# Side-chain changes in a nanobody designed against an Agrobacterium multi-ubiquitin domain-containing protein

The target is a multi-ubiquitin domain-containing protein from Agrobacterium, possibly a single domain of it: MEIIDVNRNGQSPDGETYDQVAAPYPVEMGYMVNVAVKLRYPNGKLRNGNKVMITPKGMEFFQREMPLSIRNTTGGAQ

The starting binder is a nanobody of 113 residues: QVQLQESGGGLVQPGGSLRLSCAASGTGVSLYGMGWYRQAPGKERELVASIFGRDGIFYAESVEGRFTISRDNVKNTLYLQMNSLKPEDTAMYYCRDVFTGSWGQGTQVTVSS

Folding the sequences together gives this model.
Amino acid sequence: MEIIDVNRNGQSPDGETYDQVAAPYPVEMGYMVNVAVKLRYPNGKLRNGNKVMITPKGMEFFQREMPLSIRNTTGGAQ
Amino acid sequence: QVQLQESGGGLVQPGGSLRLSCAASGTGVSLYGMGWYRQAPGKERELVASIFGRDGIFYAESVEGRFTISRDNVKNTLYLQMNSLKPEDTAMYYCRDVFTGSWGQGTQVTVSS
Repeated sequence: MEIIDVNRNGQSPDGETYDQVAAPYPVEMGYMVNVAVKLRYPNGKLRNGNKVMITPKGMEFFQREMPLSIRNTTGGAQ
Repeated sequence: QVQLQESGGGLVQPGGSLRLSCAASGTGVSLYGMGWYRQAPGKERELVASIFGRDGIFYAESVEGRFTISRDNVKNTLYLQMNSLKPEDTAMYYCRDVFTGSWGQGTQVTVSS
């Protein structure tokens, strides 16, 4: 099980959080999966978390539904 | 069922900035397949920015370098920071969740001198 270091707000260094689950429909369709993780807080406390992962099928669906001709590589990290 | 509510539109002079918000609510909300669209009078709705997964951020050529899409999973809110606004950015702006097909009601952005 993956352990993710988070700040006091539950955010990893890239600003992501791990307290939400994917909606049932994308999971049922095979677009997303929920992966259990442990969150390690600054005080050493471990809490349960969830990582939403996008499948290759989900990526293909997204690109079909939201096609853009230009990808912004400088904005990828926010 | 996902519900989307846009806000933050308004009247602004060319060169100005606005930040649009899209508050998401409903069961199992996930902001991993979202986009901002716009529709000017007499034109088709067009996708201007999208976010997919953790790192997939995409822009239409017409807004690249001026608009920034982001999300705050704590607040379940999608943002569009619009800088260096031009009159051609005038439109009704909508957020969309690609997985449910849900749309917000829209927020008007008007850029004029």

The target site includes helical residues such as Phe61, Phe62 and Glu65, strand residues such as Met32, Lys51 and Val52, and loop stretches spanning Asp14 to Ala23 and Met66 to Asn72. Numbering is sequential along each chain and follows no antibody scheme.

All structures and effects on binding described here are computed, not measured. Each mutant is made from the best design so far, the baseline, and compared with it. The first baseline is the starting binder, which has no reliable modelled position on the target.

## 1. Serine 30 to glutamate and arginine 54 to tyrosine

Changing serine 30 to glutamate in CDR1 and arginine 54 to tyrosine in CDR2 yields a binder predicted to grip the target about as firmly as the baseline. Glu30 lies against the target's Ala22, Ala23 and Met32 and hydrogen-bonds to the Ala23 backbone. Tyr54 touches the target's Glu16, Tyr18 and Lys51 and hydrogen-bonds to the Val52 backbone. These contacts bring no clear advantage, and neither change is kept.

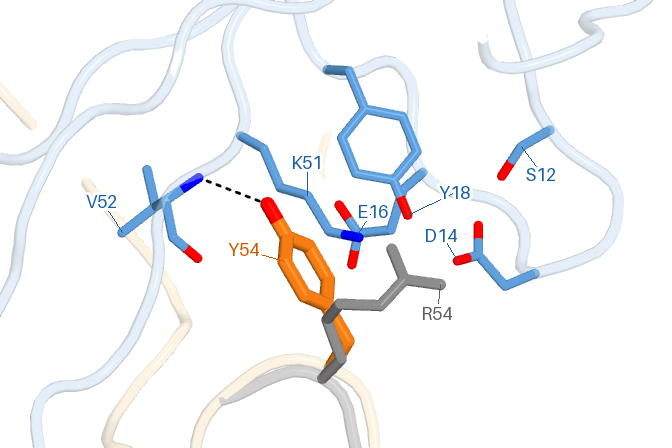
Arginine 54 to tyrosine near the target's Glu16, Tyr18, Lys51 and Val52, with the old side chain gray, the new one orange and target residues blue. These views use one predicted model apiece and draw its polar contacts as dashes; some don't hold up in repeat predictions, and the text doesn't count them.

## 2. Phenylalanine 58 to leucine

The binder with phenylalanine 58 to leucine, in CDR2, is expected to bind about as avidly as the baseline. Neither can be placed confidently on the target, so the comparison says little about this position. Phe58 stays.

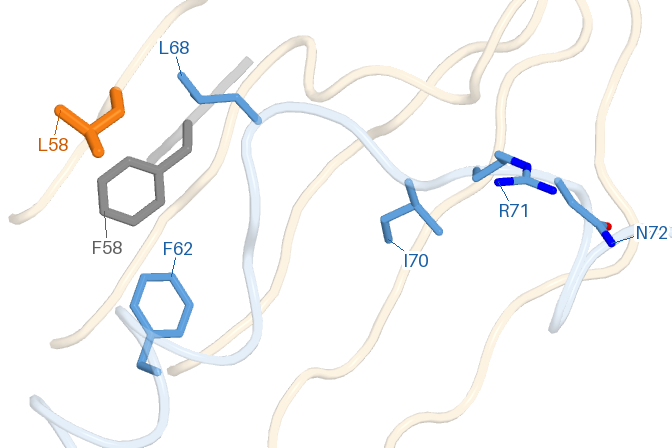
Phenylalanine 58 to leucine, with the target's Phe62, Leu68 and Ile70.

## 3. Arginine 54 to serine

With arginine 54 changed to serine, the complex is predicted to form far more readily. The binder now has a well-defined pose, in which Ser54 rests against the target's Tyr18 and Lys51. It pairs backbone to backbone with the target's Val52 and makes a further hydrogen bond to that residue's main chain. A small, neutral side chain probably permits this close approach, whereas arginine would bring bulk and a like charge next to Lys51. This mutant becomes the baseline.

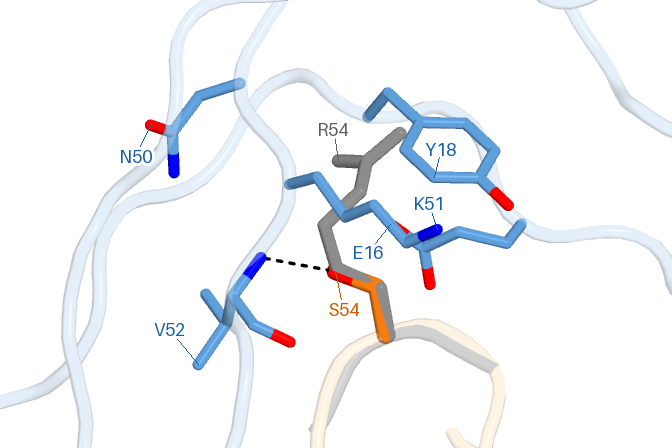
Arginine 54 to serine near the target's Tyr18, Lys51 and Val52, with the earlier binder superimposed on the mutant's pose.

## 4. Glycine 35 to isoleucine

Against the baseline, glycine 35 to isoleucine in CDR1 likely loses on predicted binding. Gly35 only grazes the target's Met66, while Ile35 packs against it, and the binder's Ser54 also reaches the target's Glu16. However, the binder's Ser50 and Phe52 lose touch with the target's Phe62 and Met59, respectively, and the salt bridge from binder Arg96 to target Glu65 breaks. The added bulk seems to push the helix away, and Gly35 stays.

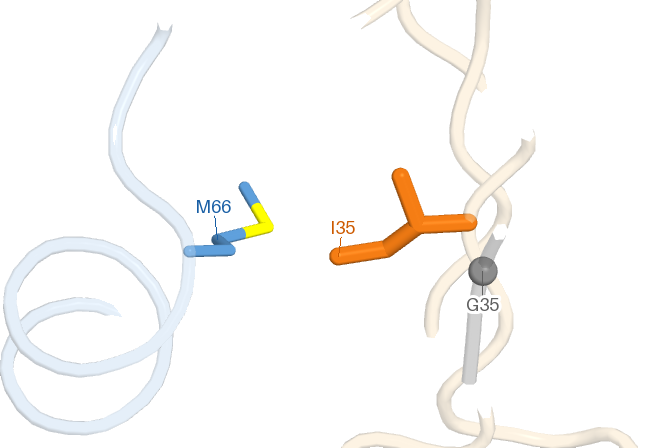
Glycine 35 to isoleucine, with the target's Met66.

## 5. Phenylalanine 52 to glycine and aspartate 55 to glutamine

Changing phenylalanine 52 to glycine and aspartate 55 to glutamine, both in CDR2, yields a binder predicted to grip less firmly. The Phe52 ring sits on the target's hydrophobic Ile54, Met59 and Phe62, whereas glycine scarcely reaches this patch. Neutral Gln55 still touches the target's Lys51 but cannot replace the salt bridge made by Asp55. Either loss could account for the outcome, and both changes are dropped.

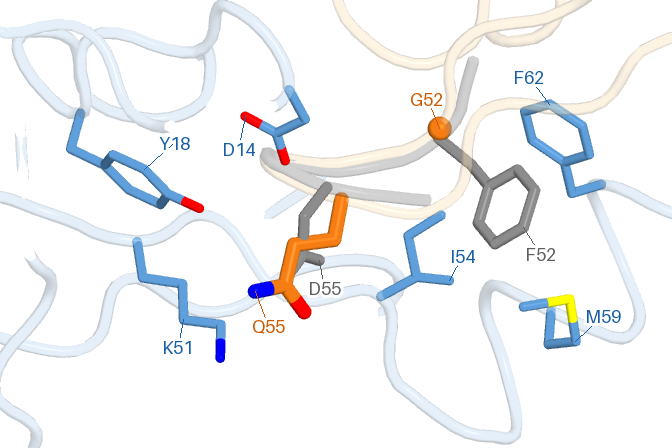
Phenylalanine 52 to glycine and aspartate 55 to glutamine, with the target's Lys51, Ile54, Met59 and Phe62.

## 6. Glycine 35 to tyrosine

The binder with glycine 35 to tyrosine is expected to bind far less avidly than the baseline. Tyr35 meets the target's Glu65 and hydrogen-bonds to the Phe62 backbone, and the binder's Asn73 gains hydrogen bonds to the target's Glu16 and Gln20. But the framework's Tyr37 loses the target's Met66 and Pro67, and its Glu44 no longer rests on the target's Arg71. As with isoleucine, a large side chain appears to unseat the binder, so Gly35 remains.

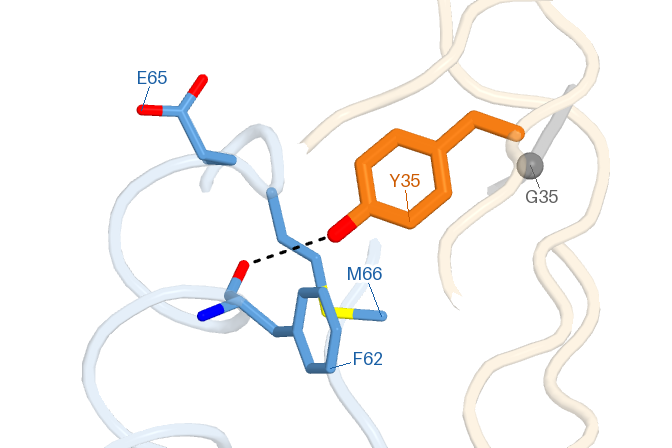
Glycine 35 to tyrosine, with the target's Phe62, Glu65 and Met66.

## 7. Serine 54 to tyrosine

If serine 54 becomes tyrosine, the complex is predicted to form far less readily. Tyr54 spreads across the target's Glu16, Tyr18, Lys51 and Val52 but gives up serine's hydrogen bonds to the Val52 backbone. The binder also loses the Asp55 salt bridge to target Lys51 and the Tyr32 contact with target Gln20. The ring probably holds CDR2 away from the strand, and Ser54 is retained.

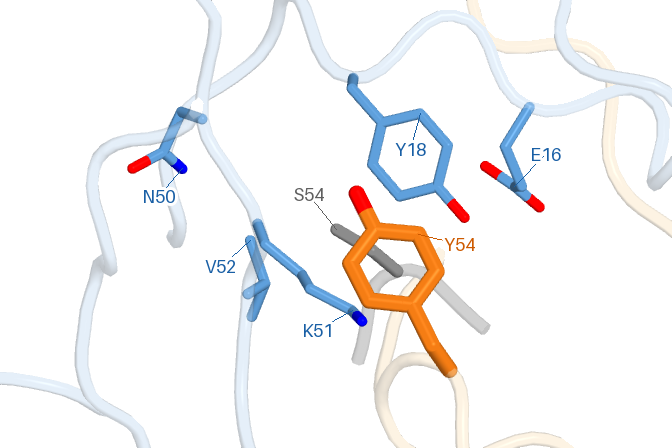
Serine 54 to tyrosine, with the target's Glu16, Tyr18, Lys51 and Val52.

## 8. Phenylalanine 99 to aspartate

Phenylalanine 99 to aspartate, in CDR3, likely loses to the baseline on predicted binding. Phe99 nestles among the target's Tyr25, Pro26, Tyr31, Met32 and Phe61, while Asp99 only brushes Pro26 and Phe62. The binder's Ser50, Phe52 and Val98 also lose helix contacts, although new contacts appear elsewhere. A short, charged side chain seems poorly suited to this largely aromatic pocket, and Phe99 stays.

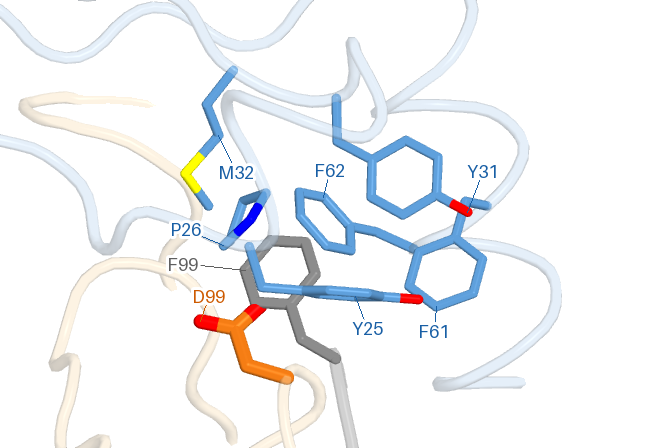
Phenylalanine 99 to aspartate, with the target's Tyr25, Pro26, Tyr31, Met32 and Phe61.

## 9. Valine 98 to leucine

Changing valine 98 to leucine in CDR3 yields a binder predicted to grip far less firmly. Val98 fits against the target's Phe61, Phe62, Glu65 and Met66, of which leucine keeps only Phe62. The framework's Tyr37 and Glu44 also lose their hydrogen bonds to the target's Pro67 and Ser69. Both side chains are hydrophobic, so leucine's extra length and different branching are the likely cause. Val98 is retained.

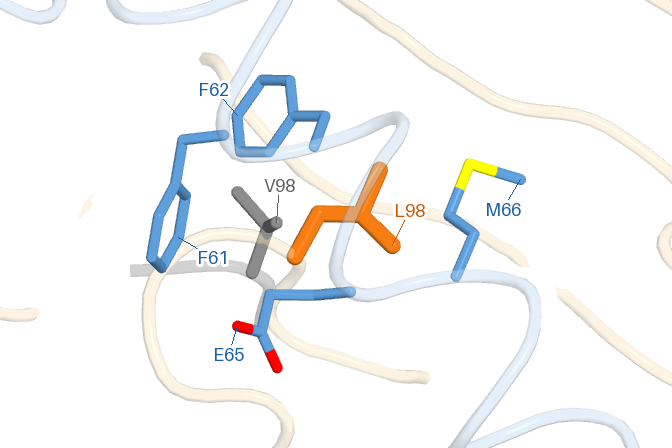
Valine 98 to leucine, with the target's Phe61, Phe62, Glu65 and Met66.

## 10. Phenylalanine 52 to tyrosine

The binder with phenylalanine 52 to tyrosine is expected to bind more avidly than the baseline. Tyr52 covers the same target residues as Phe52, namely Ile54, Met59 and Phe62. Aromatic packing is preserved, but the contacts do not explain why the added hydroxyl helps. This mutant becomes the baseline.

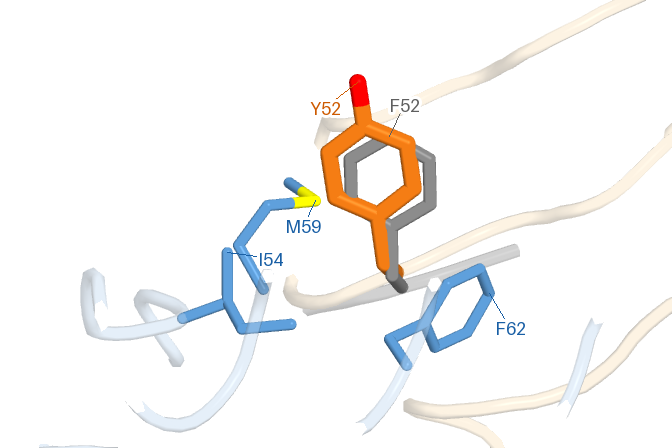
Phenylalanine 52 to tyrosine, with the target's Ile54, Met59 and Phe62.

## 11. Tyrosine 32 to phenylalanine

With tyrosine 32 changed to phenylalanine in CDR1, the complex is predicted to form about as readily. Both rings lie on the target's Met32 and Val52, and Phe32 also touches Gln20 and Ala22. The hydroxyl appears dispensable, but removing it brings no clear gain, so Tyr32 stays.

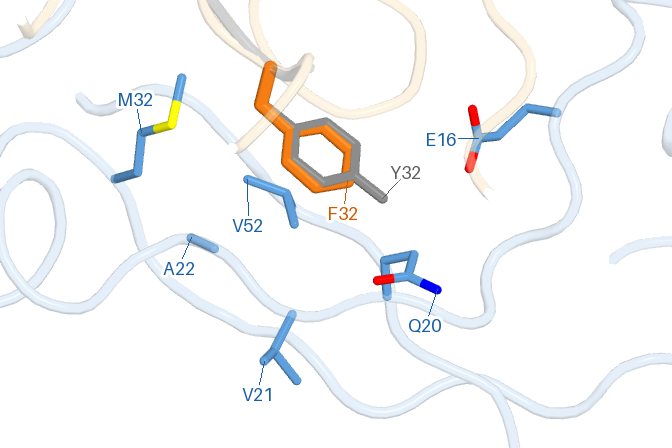
Tyrosine 32 to phenylalanine, with the target's Gln20, Ala22, Met32 and Val52.

## 12. Serine 54 to aspartate

Against the baseline, serine 54 to aspartate likely loses heavily on predicted binding. Ser54 lies against the target's Glu16, Tyr18 and Lys51 while bonding to the Val52 backbone, but the mutant has no dependable pose. Although Lys51 is close, a carboxylate may be repelled by Glu16 or be costly to bury beside the strand. The change is dropped.

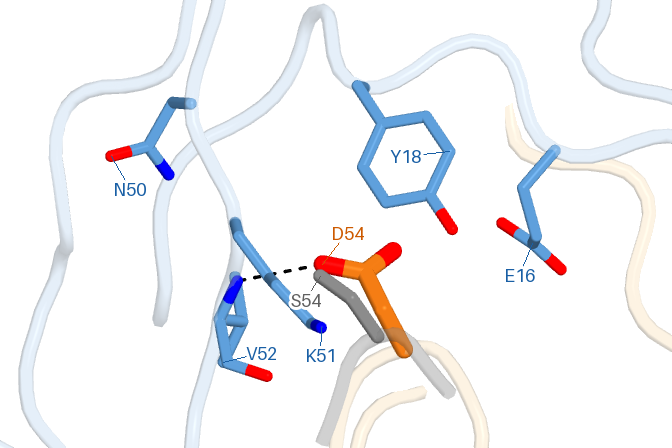
Serine 54 to aspartate, with the target's Glu16, Tyr18, Lys51 and Val52.

## 13. Valine 98 to leucine with Tyr52 present

Changing valine 98 to leucine, now alongside the binder's Tyr52, yields a mutant predicted to grip less firmly than the baseline. Leu98 keeps the target's Phe62 and Met66 but loses Phe61 and Glu65. The binder's Leu47 gains contact with target Met66, while its Arg96 loses the salt bridge to target Glu65. In both backgrounds the compact valine seems to fit the helix better, and it stays.

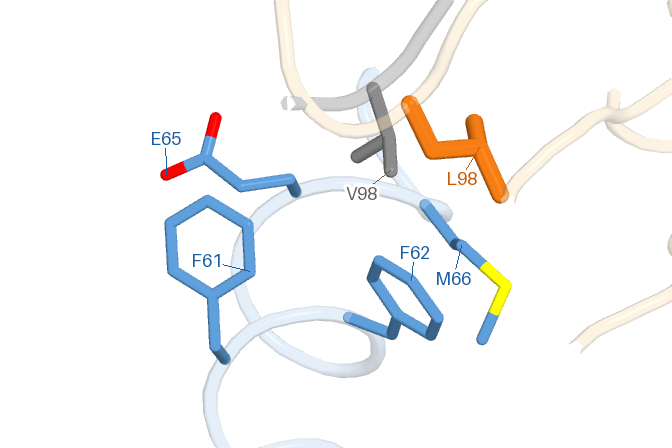
Valine 98 to leucine, with the target's Phe61, Phe62, Glu65 and Met66.

## 14. Glycine 53 to arginine

The binder with glycine 53 to arginine, in CDR2, is expected to bind far less avidly. Gly53 makes only slight contact with the target's Met32 and Val52, yet the mutant cannot be placed with confidence. There is probably no room for a long side chain beside the backbone pairing made by the binder's Ser54. Gly53 is retained.

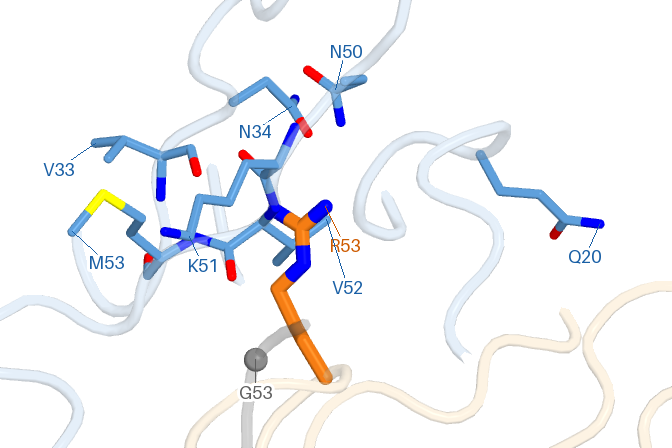
Glycine 53 to arginine near the target's Asn50, Lys51 and Val52, with the mutant superimposed on the earlier design's pose.

## 15. Tyrosine 32 to methionine and serine 54 to phenylalanine

If tyrosine 32 becomes methionine and serine 54 becomes phenylalanine, the complex is predicted to form far less readily, and its pose is uncertain. The changes remove the ring on the target's Met32 and Val52 and put bulk where serine bonds to the Val52 backbone. The result with tyrosine at binder position 54 makes Phe54 a suspect, but the effects cannot be separated. Neither change is kept.

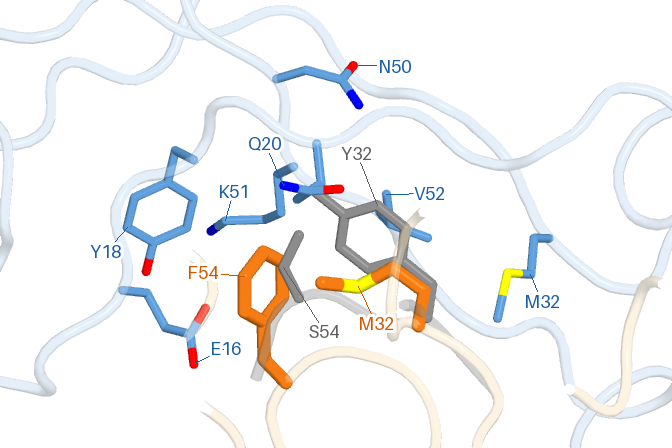
Tyrosine 32 to methionine and serine 54 to phenylalanine, with the target's Tyr18, Met32, Lys51 and Val52.

## 16. Glycine 53 to leucine

Glycine 53 to leucine likely loses to the baseline by a wide margin on predicted binding. Leucine might suit the target's nonpolar Met32 and Val52, which glycine merely skims, but no reliable pose emerges. Since charged and hydrophobic replacements fare alike, the position probably needs glycine's small size or backbone flexibility. Gly53 stays.

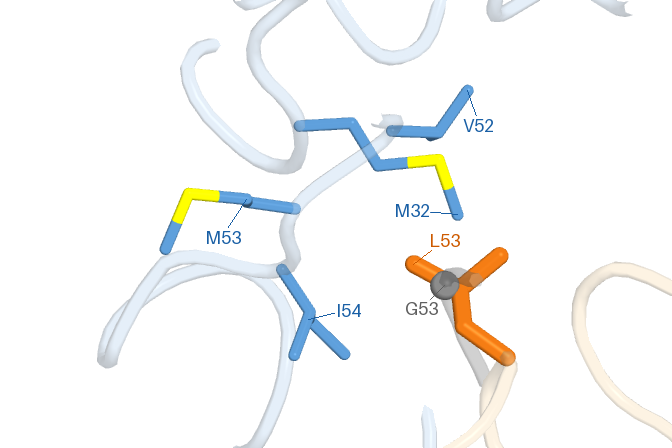
Glycine 53 to leucine, with the target's Met32, Val52, Met53 and Ile54.

## 17. Isoleucine 57 to arginine

Changing isoleucine 57 to arginine in CDR2 yields a binder predicted to grip more firmly. Ile57 has no lasting contact with the target, whereas Arg57 forms a salt bridge with the target's Asp14. A long, positive side chain can reach this acidic loop, which plausibly explains the gain. This mutant becomes the baseline.

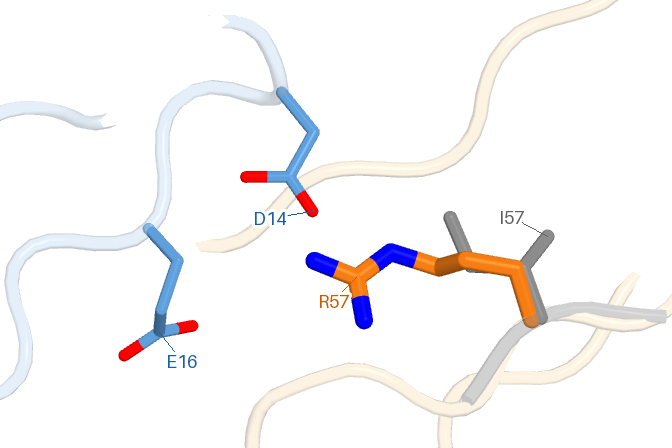
Isoleucine 57 to arginine, with the target's Asp14 and Glu16.

## 18. Glycine 28 to glutamate and serine 30 to phenylalanine

The binder with glycine 28 to glutamate and serine 30 to phenylalanine, both in CDR1, is expected to bind more avidly than the baseline. Gly28 grazes the target's Ala23, and Glu28 makes no consistent contact. Ser30 only skims the target's Val21, Ala22 and Ala23, whereas Phe30 packs against Ala22, Ala23, Pro26 and Met32. Covering this nonpolar surface may supply the gain, though neither change is tested alone. Both are kept.

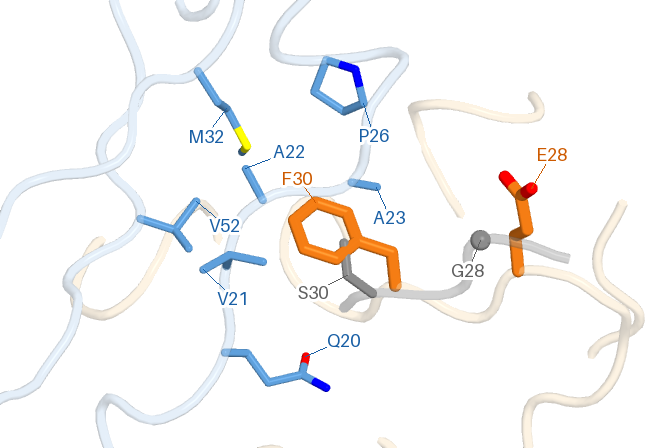
Glycine 28 to glutamate and serine 30 to phenylalanine, with the target's Ala22, Ala23, Pro26 and Met32.

## The best design and what the target favors

The best design carries Glu28, Phe30, Tyr52, Ser54 and Arg57, has a confidently modelled interface, and is predicted to bind far better than the starting binder: QVQLQESGGGLVQPGGSLRLSCAASGTEVFLYGMGWYRQAPGKERELVASIYGSDGRFYAESVEGRFTISRDNVKNTLYLQMNSLKPEDTAMYYCRDVFTGSWGQGTQVTVSS

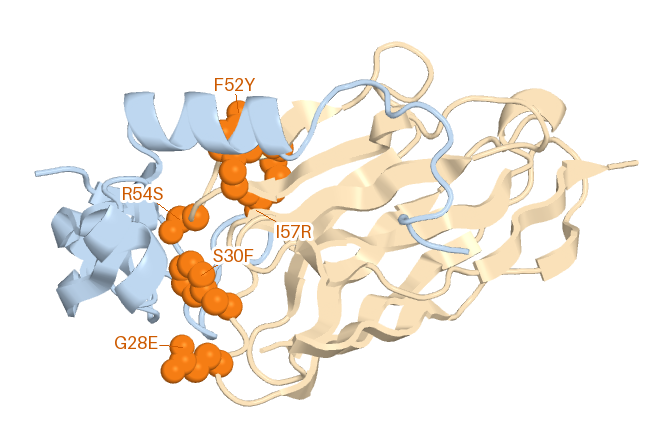
The whole final complex, with the target pale blue, the binder pale orange and side chains that differ from the start as orange spheres.

The predictions favor a CDR2 that lies close to the target's Val52 strand, with glycine at binder position 53 and a small, neutral serine at 54. Opposite charges flank this pairing: binder Asp55 meets target Lys51, and binder Arg57 meets target Asp14.

On the target's nonpolar surfaces, they favor aromatic binder residues. Tyr52 covers Ile54, Met59 and Phe62, Phe99 fills the pocket around Tyr25 and Phe61, and tyrosine or phenylalanine at 32 rests on Met32. Phe30, introduced together with Glu28, extends this cover to Ala22 and Ala23. Against the helix carrying Phe62, compact Val98 and Gly35 are preferred.

The binder's Arg96 and Arg71 form salt bridges with the target's Glu65 and Glu16, respectively, while framework residues Tyr37, Glu44, Arg45, Leu47 and Trp103 hold the target loop from Met66 to Arg71. None of these is varied, but several lose contacts in mutants predicted to be weaker.

The predictions disfavor bulk at binder positions 35, 53 and 54, aspartate at 54 or 99, and leucine at 98. A new local contact tends not to pay when it displaces the surrounding interface.